The problem at this site is how to cover a largely helical surface where leucines, valines and phenylalanines sit among charged and polar groups. A binder has to bury the greasy parts without stranding a charge or hydrogen-bonding group away from water. The target is a histidine phosphatase family protein from Pasteurella, and the binder is a 72-residue miniprotein with four helices. All structures and outcomes here are computed predictions, not assay results.

Target sequence: MNKIILIRHVTPVVSDIPCSYLEAKQRLVEYNNTEKLNFAEINLLGVNQDNLDTDTIYSSSLIRAIKTADYLFPKKKIITTDKLVEFNLDIFPIPILNLSFKNWLFVSRVLWLIGINKSQKNLRQEKQRVANFIHENINKDCTIVAHGFVLNEIQSYLIKNGFNITIAKKQGCFSITILERKT

Starting binder: MSIKDSFKRVLRDILGDRFGLRAFFDSLDDFENDEYADLLVDYFYNYYGLDDSDEVSDDEIEDFIDDYLLFV

Backbone model:
């Protein structure tokens, strides 16, 4: 039995105060560097951490993923890699809007997806980066702590290669998906 | 109604109701080209491990859109 565990980082604590797109770009830098994370999501989900233990634990190099992995596996070696960082999405400049940072990210992601036929090379490059990572690691048991788009691509790759979802739970950003296949 | 049509409708309702941006997005040539909806449907199926045979509600689509596209 080959088992791979996908874990999305816990929710970063961010300001809800509406802001301009210029301020949102500043908050994006802060968001990527903040250590203020909602670890209560792990407790609320109530998953037995013994079921998450594999020989190898990977994390995205972004601090929100590293801190989530450290919280879950405080006595384990965690291998960080830039190959697991979230897809590169920026704040779309709409000068007349004031939105919360959370809502700036939402609108910007929608606009990125709408423009994807103009930017398909960039999306293809991001997808290829993730596919290369999971291709190299698909035959071993591992836990991967990362981000929404990245984990969606990994999960798609695993399902296409004979894995089945055996557990899927979420609380806020925090999620755990366990996939297994017979070897 | 196809799941793709449901995604387009739910997304347009979110953009209009929450952000007041329905007219802006409707004016974009790229929004008339609905390849983005194909991607959203693929991401949705990947997120839940589903396929074409599964029935899906508007609430499940909105929950996905909130979970997946609202970063946090």

Each round mutates the baseline, meaning the best design so far. Mutated positions always belong to the binder, and the residues they contact belong to the target.

Round 1 is E35->M, at a helix 3 glutamate with no steady target contact. The modelled interface deteriorates sharply, and the variant cannot be placed with confidence. No lost contact explains this, though a greasy side chain may be unwelcome at an exposed position.

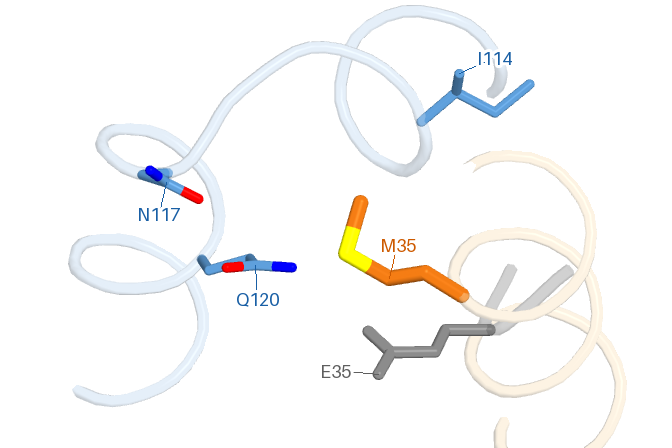
E35->M near target I114, N117 and Q120, with the old side chain gray, the new one orange and target residues blue. In every panel, a dashed line is a polar contact in that particular model; the text counts only contacts that most of the models share.

Round 2 tries F19->W + L28->I + L70->F. F19, in helix 1, lies against target L99, N103, F106 and V107, L28 has no steady partner, and L70 touches K102 and F106. The result is a much poorer predicted binder. I28 reaches I116 and F70 keeps the leucine's partners, but W19 loses L99. The larger ring may fit less well, although the mutations cannot be judged separately.

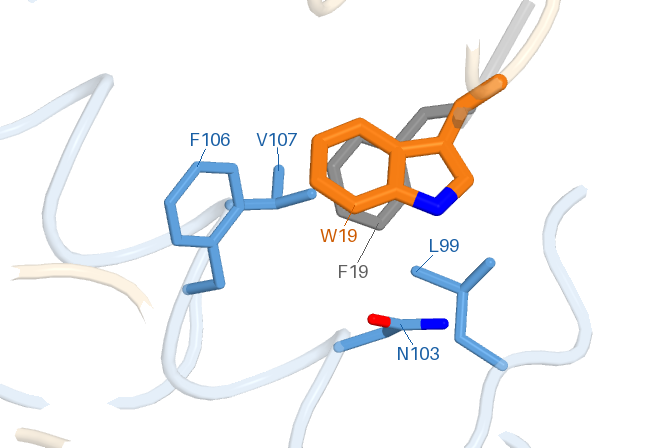
F19->W with target L99, N103, F106 and V107.

Round 3 makes L39->F in helix 3, where the leucine touches only target L123. This is predicted to improve binding, and F39 enters the baseline. The ring keeps L123 and adds F87, L113, K127, F149 and E153, so it probably fills space that leucine left empty. Elsewhere, binder F71 gains F149 and V72 gains L105, while Y68 loses G148.

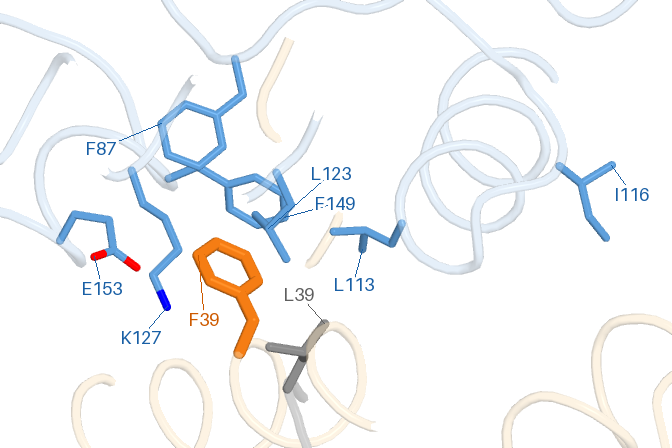
L39->F among target F87, L113, I116, L123, K127, F149 and E153.

Round 4 combines F19->H + E35->D + Y47->F. F19 occupies its mostly nonpolar patch, E35 now forms a salt bridge with target R124, and Y47 grazes K170. The set is predicted to be very harmful, and no reliable binding mode emerges. A polar histidine may suit the patch badly, or the shorter aspartate may fall short of R124.

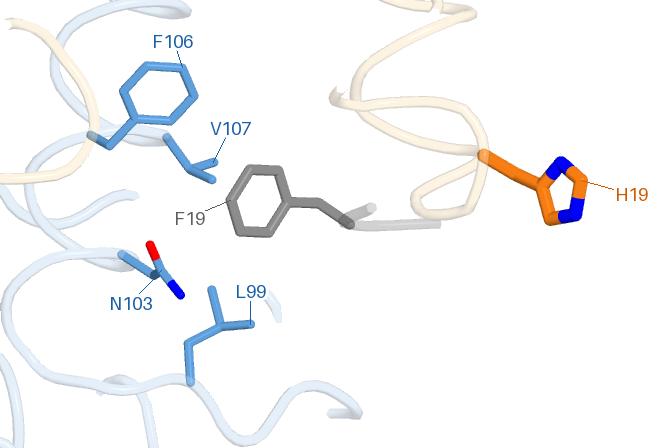
F19->H, laid onto the earlier design's pose, with target L99, N103, F106 and V107.

Round 5 tests D42->L + L69->K + F71->Y. D42 has no regular partner, L69 in helix 4 rests on target F106, and F71 in the tail meets G148 and F149. The variant is predicted to bind far more weakly, with its placement uncertain. Putting a lysine charge against F106 is a plausible cost, but it is not tested alone.

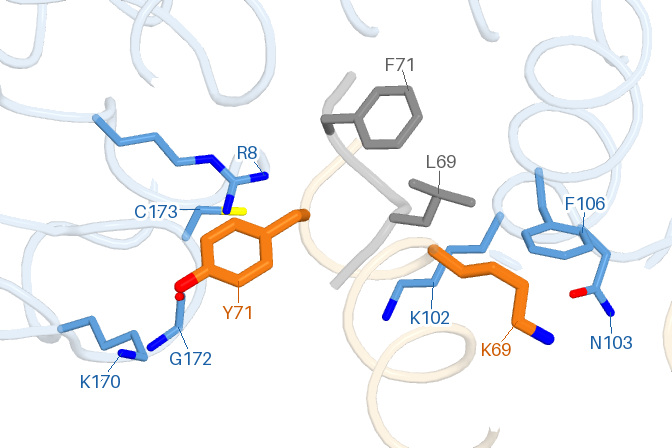
F71->Y and L69->K, laid onto the earlier design's pose, with target R8, K102, N103, F106, K170, G172 and C173.

Round 6 brings L11->I + N46->M + Y47->A. L11 sits against target V110, N46 hydrogen-bonds to S156, and Y47 brushes K170. This is a better predicted binder, so all three mutations carry forward. M46 lies along Q155, S156 and I159, I11 only skims V110 and I114, and A47 has no steady contact. Binder L69 also picks up R109 and L113. Trading an exposed hydrogen bond for broader packing may help, though no mutation can take the credit alone.

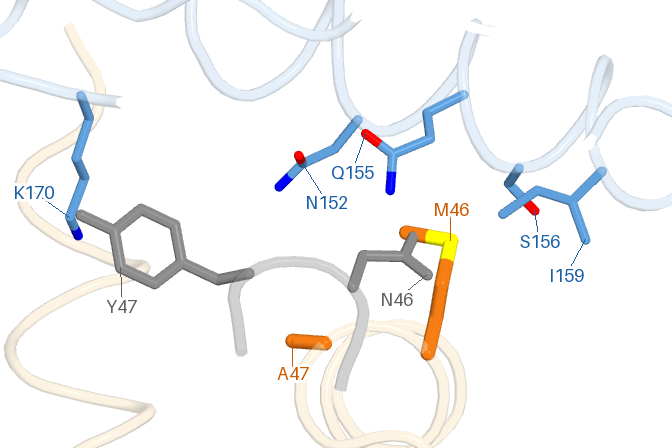
N46->M and Y47->A with target N152, Q155, S156, I159 and K170.

In round 7 the mutations are F31->K + L69->F + L70->R. Binder F31 has no steady contact, L69 nestles among target F106, R109, V110, L113 and F149, and L70 touches F106. They are predicted to impair binding severely. K31 finds no partner, F69 loses F149, and R70 meets K102 instead of F106. Poorer nonpolar coverage and neighboring positive charges could outweigh a new salt bridge from binder D67 to K170.

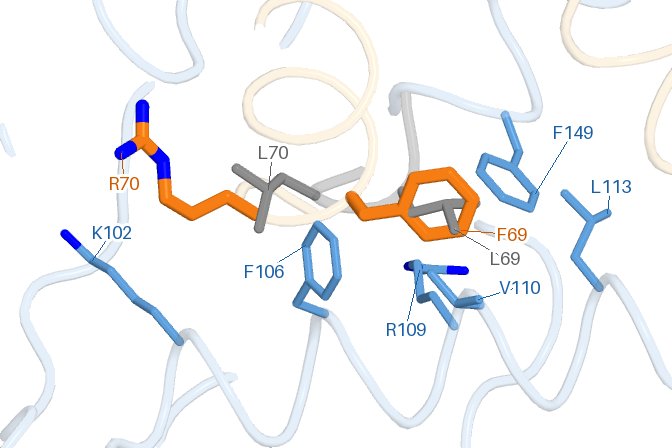
L69->F and L70->R with target K102, F106, R109, V110, L113 and F149.

Round 8 is E35->L, with the glutamate now only just reaching target R124. The variant is a far poorer predicted binder and has no trustworthy pose. So faint a contact hardly explains the loss, but the methionine result likewise suggests that this position prefers a polar residue.

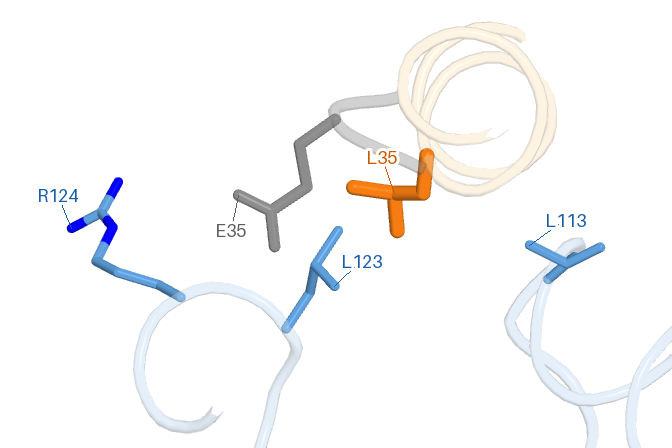
E35->L, laid onto the earlier design's pose, near target L113, L123 and R124.

Round 9 applies I11->M + F31->K + L40->F. I11 grazes target V110 and I114, F31 has no steady partner, and L40 grazes L113. The modelled interface deteriorates badly, leaving the docking uncertain. With so little direct contact at stake, the cause may lie in the binder's own packing.

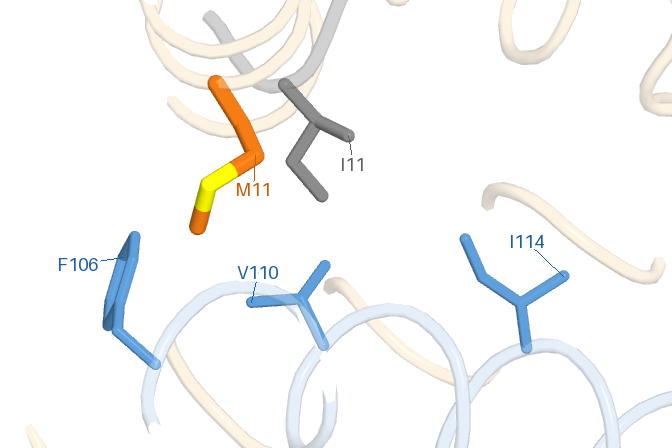
I11->M with target F106, V110 and I114.

Round 10 takes I14->V + D66->F + L69->F. I14 leans on target F106, D66 brushes it, and L69 touches it along with R109, V110, L113 and F149. Much weaker binding is predicted. All three replacements contact F106, but F69 gives up V110 and L113, and binder Y43 loses its packing and hydrogen bonds with E153. The added rings may crowd the site and displace helix 3.

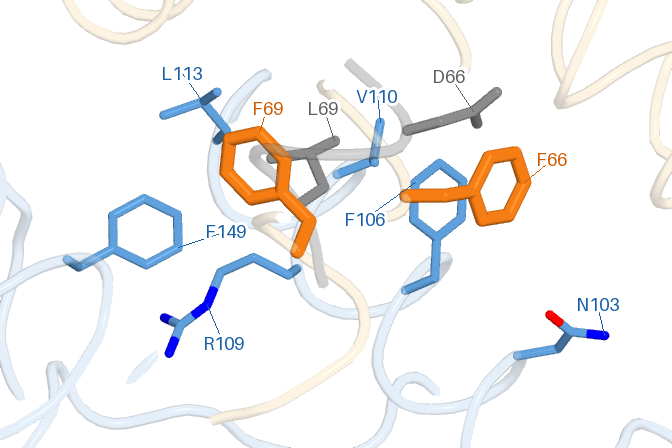
L69->F and D66->F with target N103, F106, R109, V110, L113 and F149.

Round 11 tries R18->I + L21->K + V72->A. R18 skims target F106, and L21 covers I94 and L97. The terminal V72 touches target Y31 and L105 while its backbone hydrogen-bonds to H9 and Y31. The combination is predicted to be very harmful. The binder shifts, with I18 on N103, F106 and V107 and F19 losing most of its patch. K21 has no steady partner, and A72 keeps the H9 bond but otherwise meets only E86. I18 may be competing with F19 just as the outer hydrophobic contacts are removed.

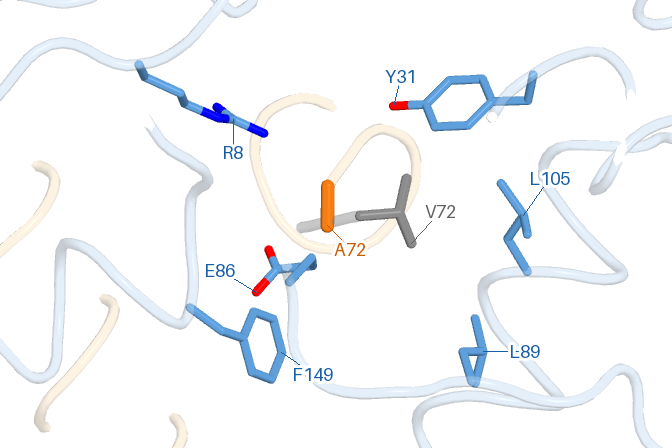
V72->A with target R8, Y31, E86, L89, L105 and F149.

Round 12 combines L21->A + Y36->W + Y68->H. L21 covers target I94 and L97, Y36 rests on L113, and Y68 lies against F149 and N152. This is a much poorer predicted binder. W36 adds I114, but A21 and H68 retain only glancing contacts, and binder Y43 loses its hydrogen bonds to E153. Shrinking two packing residues probably costs more than the tryptophan recovers.

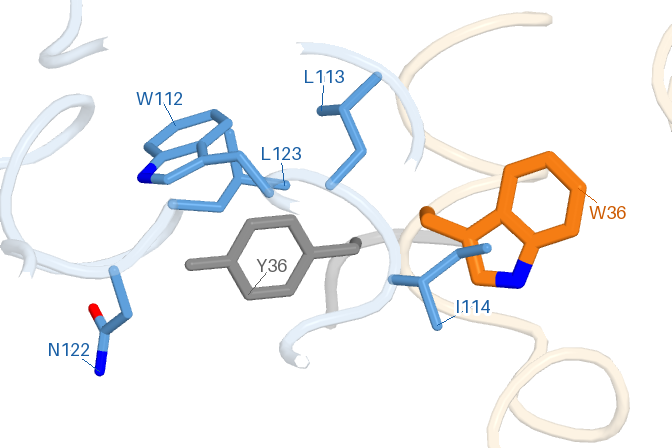
Y36->W with target W112, L113, I114, N122 and L123.

Round 13 is L21->R + E35->S + Y43->K. L21 touches target I94 and L97, and E35 grazes R124. Y43 lies on N152 and E153, hydrogen-bonding to the latter's side chain and backbone. The variant is predicted to bind more weakly, though the drop is not drastic. R21 lies along I96 and L97, S35 has no steady contact, and K43 forms a salt bridge with E153 and hydrogen bonds to N152 and S156. These polar links may only partly replace the ring's packing. A pose survives with serine, so the charge at 35 seems not to be indispensable.

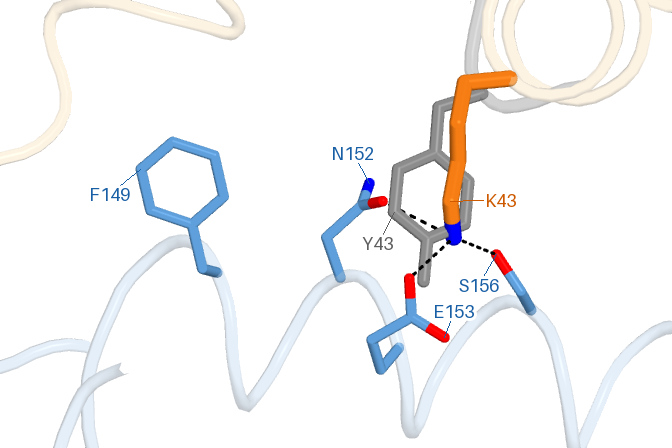
Y43->K with target F149, N152, E153 and S156.

Round 14 makes Y36->M, changing the tyrosine that rests on target L113. This is predicted to impair binding greatly, and no dependable pose is found. Being hydrophobic is apparently not enough here, and the ring or its hydroxyl may matter.

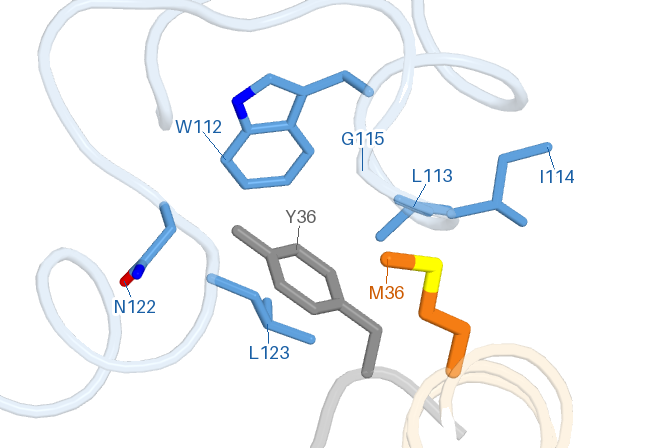
Y36->M with target W112, L113, I114, G115, N122 and L123.

Round 15 tests F24->I + F31->M + F71->Y. F24 touches target I116, binder F31 has no steady contact, and F71 sits among R8, G148 and F149. The modelled interface deteriorates markedly. I24 keeps I116 and M31 has no partner, while Y71 merely brushes R8 and K102, and binder L69 loses L113. The hydroxyl may not fit where the phenyl ring sat, though other mutations accompany it both here and in round 5.

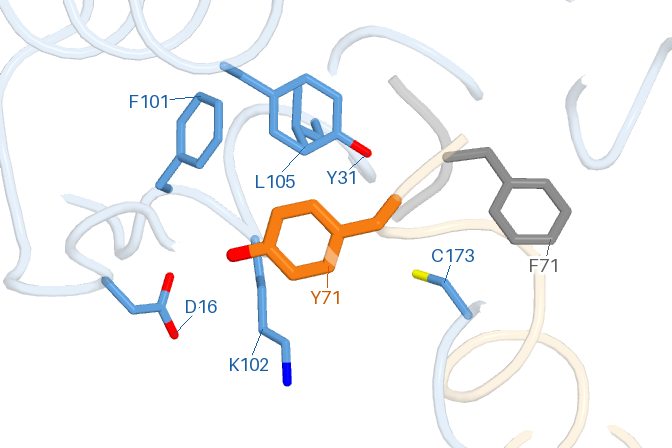
F71->Y, with the old binder laid onto the new pose, near target D16, Y31, F101, K102, L105 and C173.

Round 16 is F19->A, at the ring spanning target L99, N103, F106 and V107. Binding is predicted to be far weaker. A19 makes no steady contact and the binder shifts, with L15 leaving V110 and L21 leaving I94. The phenylalanine therefore seems to hold its neighbors in place as well as covering its own patch.

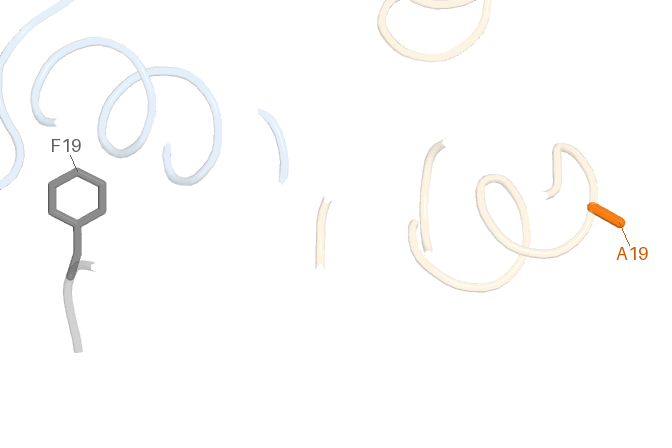
F19->A, with the old binder laid onto the new pose and no target residue close enough to draw.

Round 17 tries Y36->F, again at the contact with target L113. The mutation is predicted to be highly harmful, and the binder's position becomes uncertain. Only the hydroxyl is gone, and methionine and tryptophan lack it too. It may aid solvation or the binder's own structure, but no hydrogen bond to the target accounts for it.

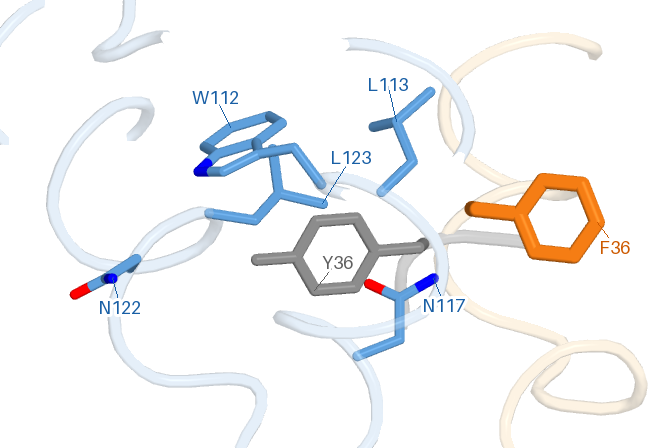
Y36->F with target W112, L113, N117, N122 and L123.

Round 18 makes I14->M, where the isoleucine leans on target F106. The variant is a much poorer predicted binder. M14 still touches F106, so the contacts do not explain the loss. With the valine of round 10, it hints that isoleucine's particular size and shape matter.

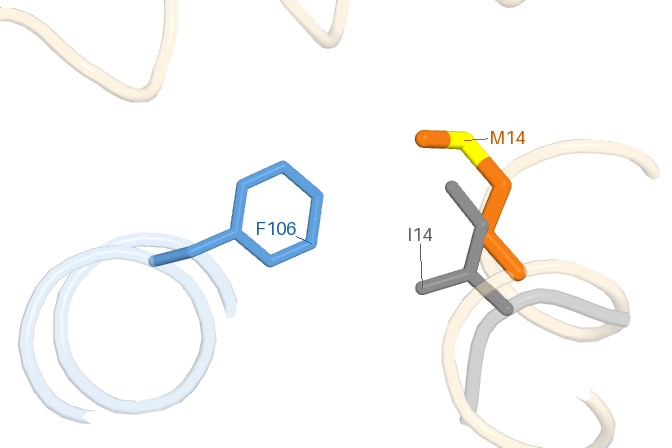
I14->M with target F106.

The best design is the baseline from round 6, carrying L11->I + L39->F + N46->M + Y47->A. It is a far better predicted binder than the start, and its interface is modelled with confidence.

Final binder: MSIKDSFKRVIRDILGDRFGLRAFFDSLDDFENDEYADFLVDYFYMAYGLDDSDEVSDDEIEDFIDDYLLFV

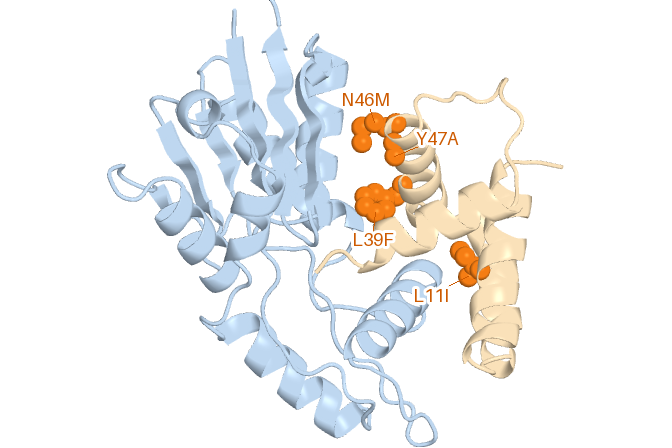
The whole final complex, with the target pale blue, the binder pale orange and side chains that differ from the start as orange spheres.

The predictions favor close-fitting nonpolar coverage of the target helix running from N103 to L113. On the binder, that means phenylalanine at 19, isoleucine at 14, tyrosine at 36 and leucines at 15, 69 and 70, with L21 covering the nearby I94 and L97. Around target F149 they favor aromatics at 39, 68 and 71, and L39->F is the one gain traced to a single mutation. Binder Y43 supplies both packing and hydrogen bonds to E153, M46 extends the interface toward I159, and V72 ties the tail to target H9 and Y31.

The predictions argue most directly against methionine or leucine at 35, alanine at 19, methionine at 14 and losing the tyrosine at 36. Charges in place of the packing leucines, a larger ring at 69 and a hydroxyl at 71 also look unfavorable, though that evidence comes only from combined mutations.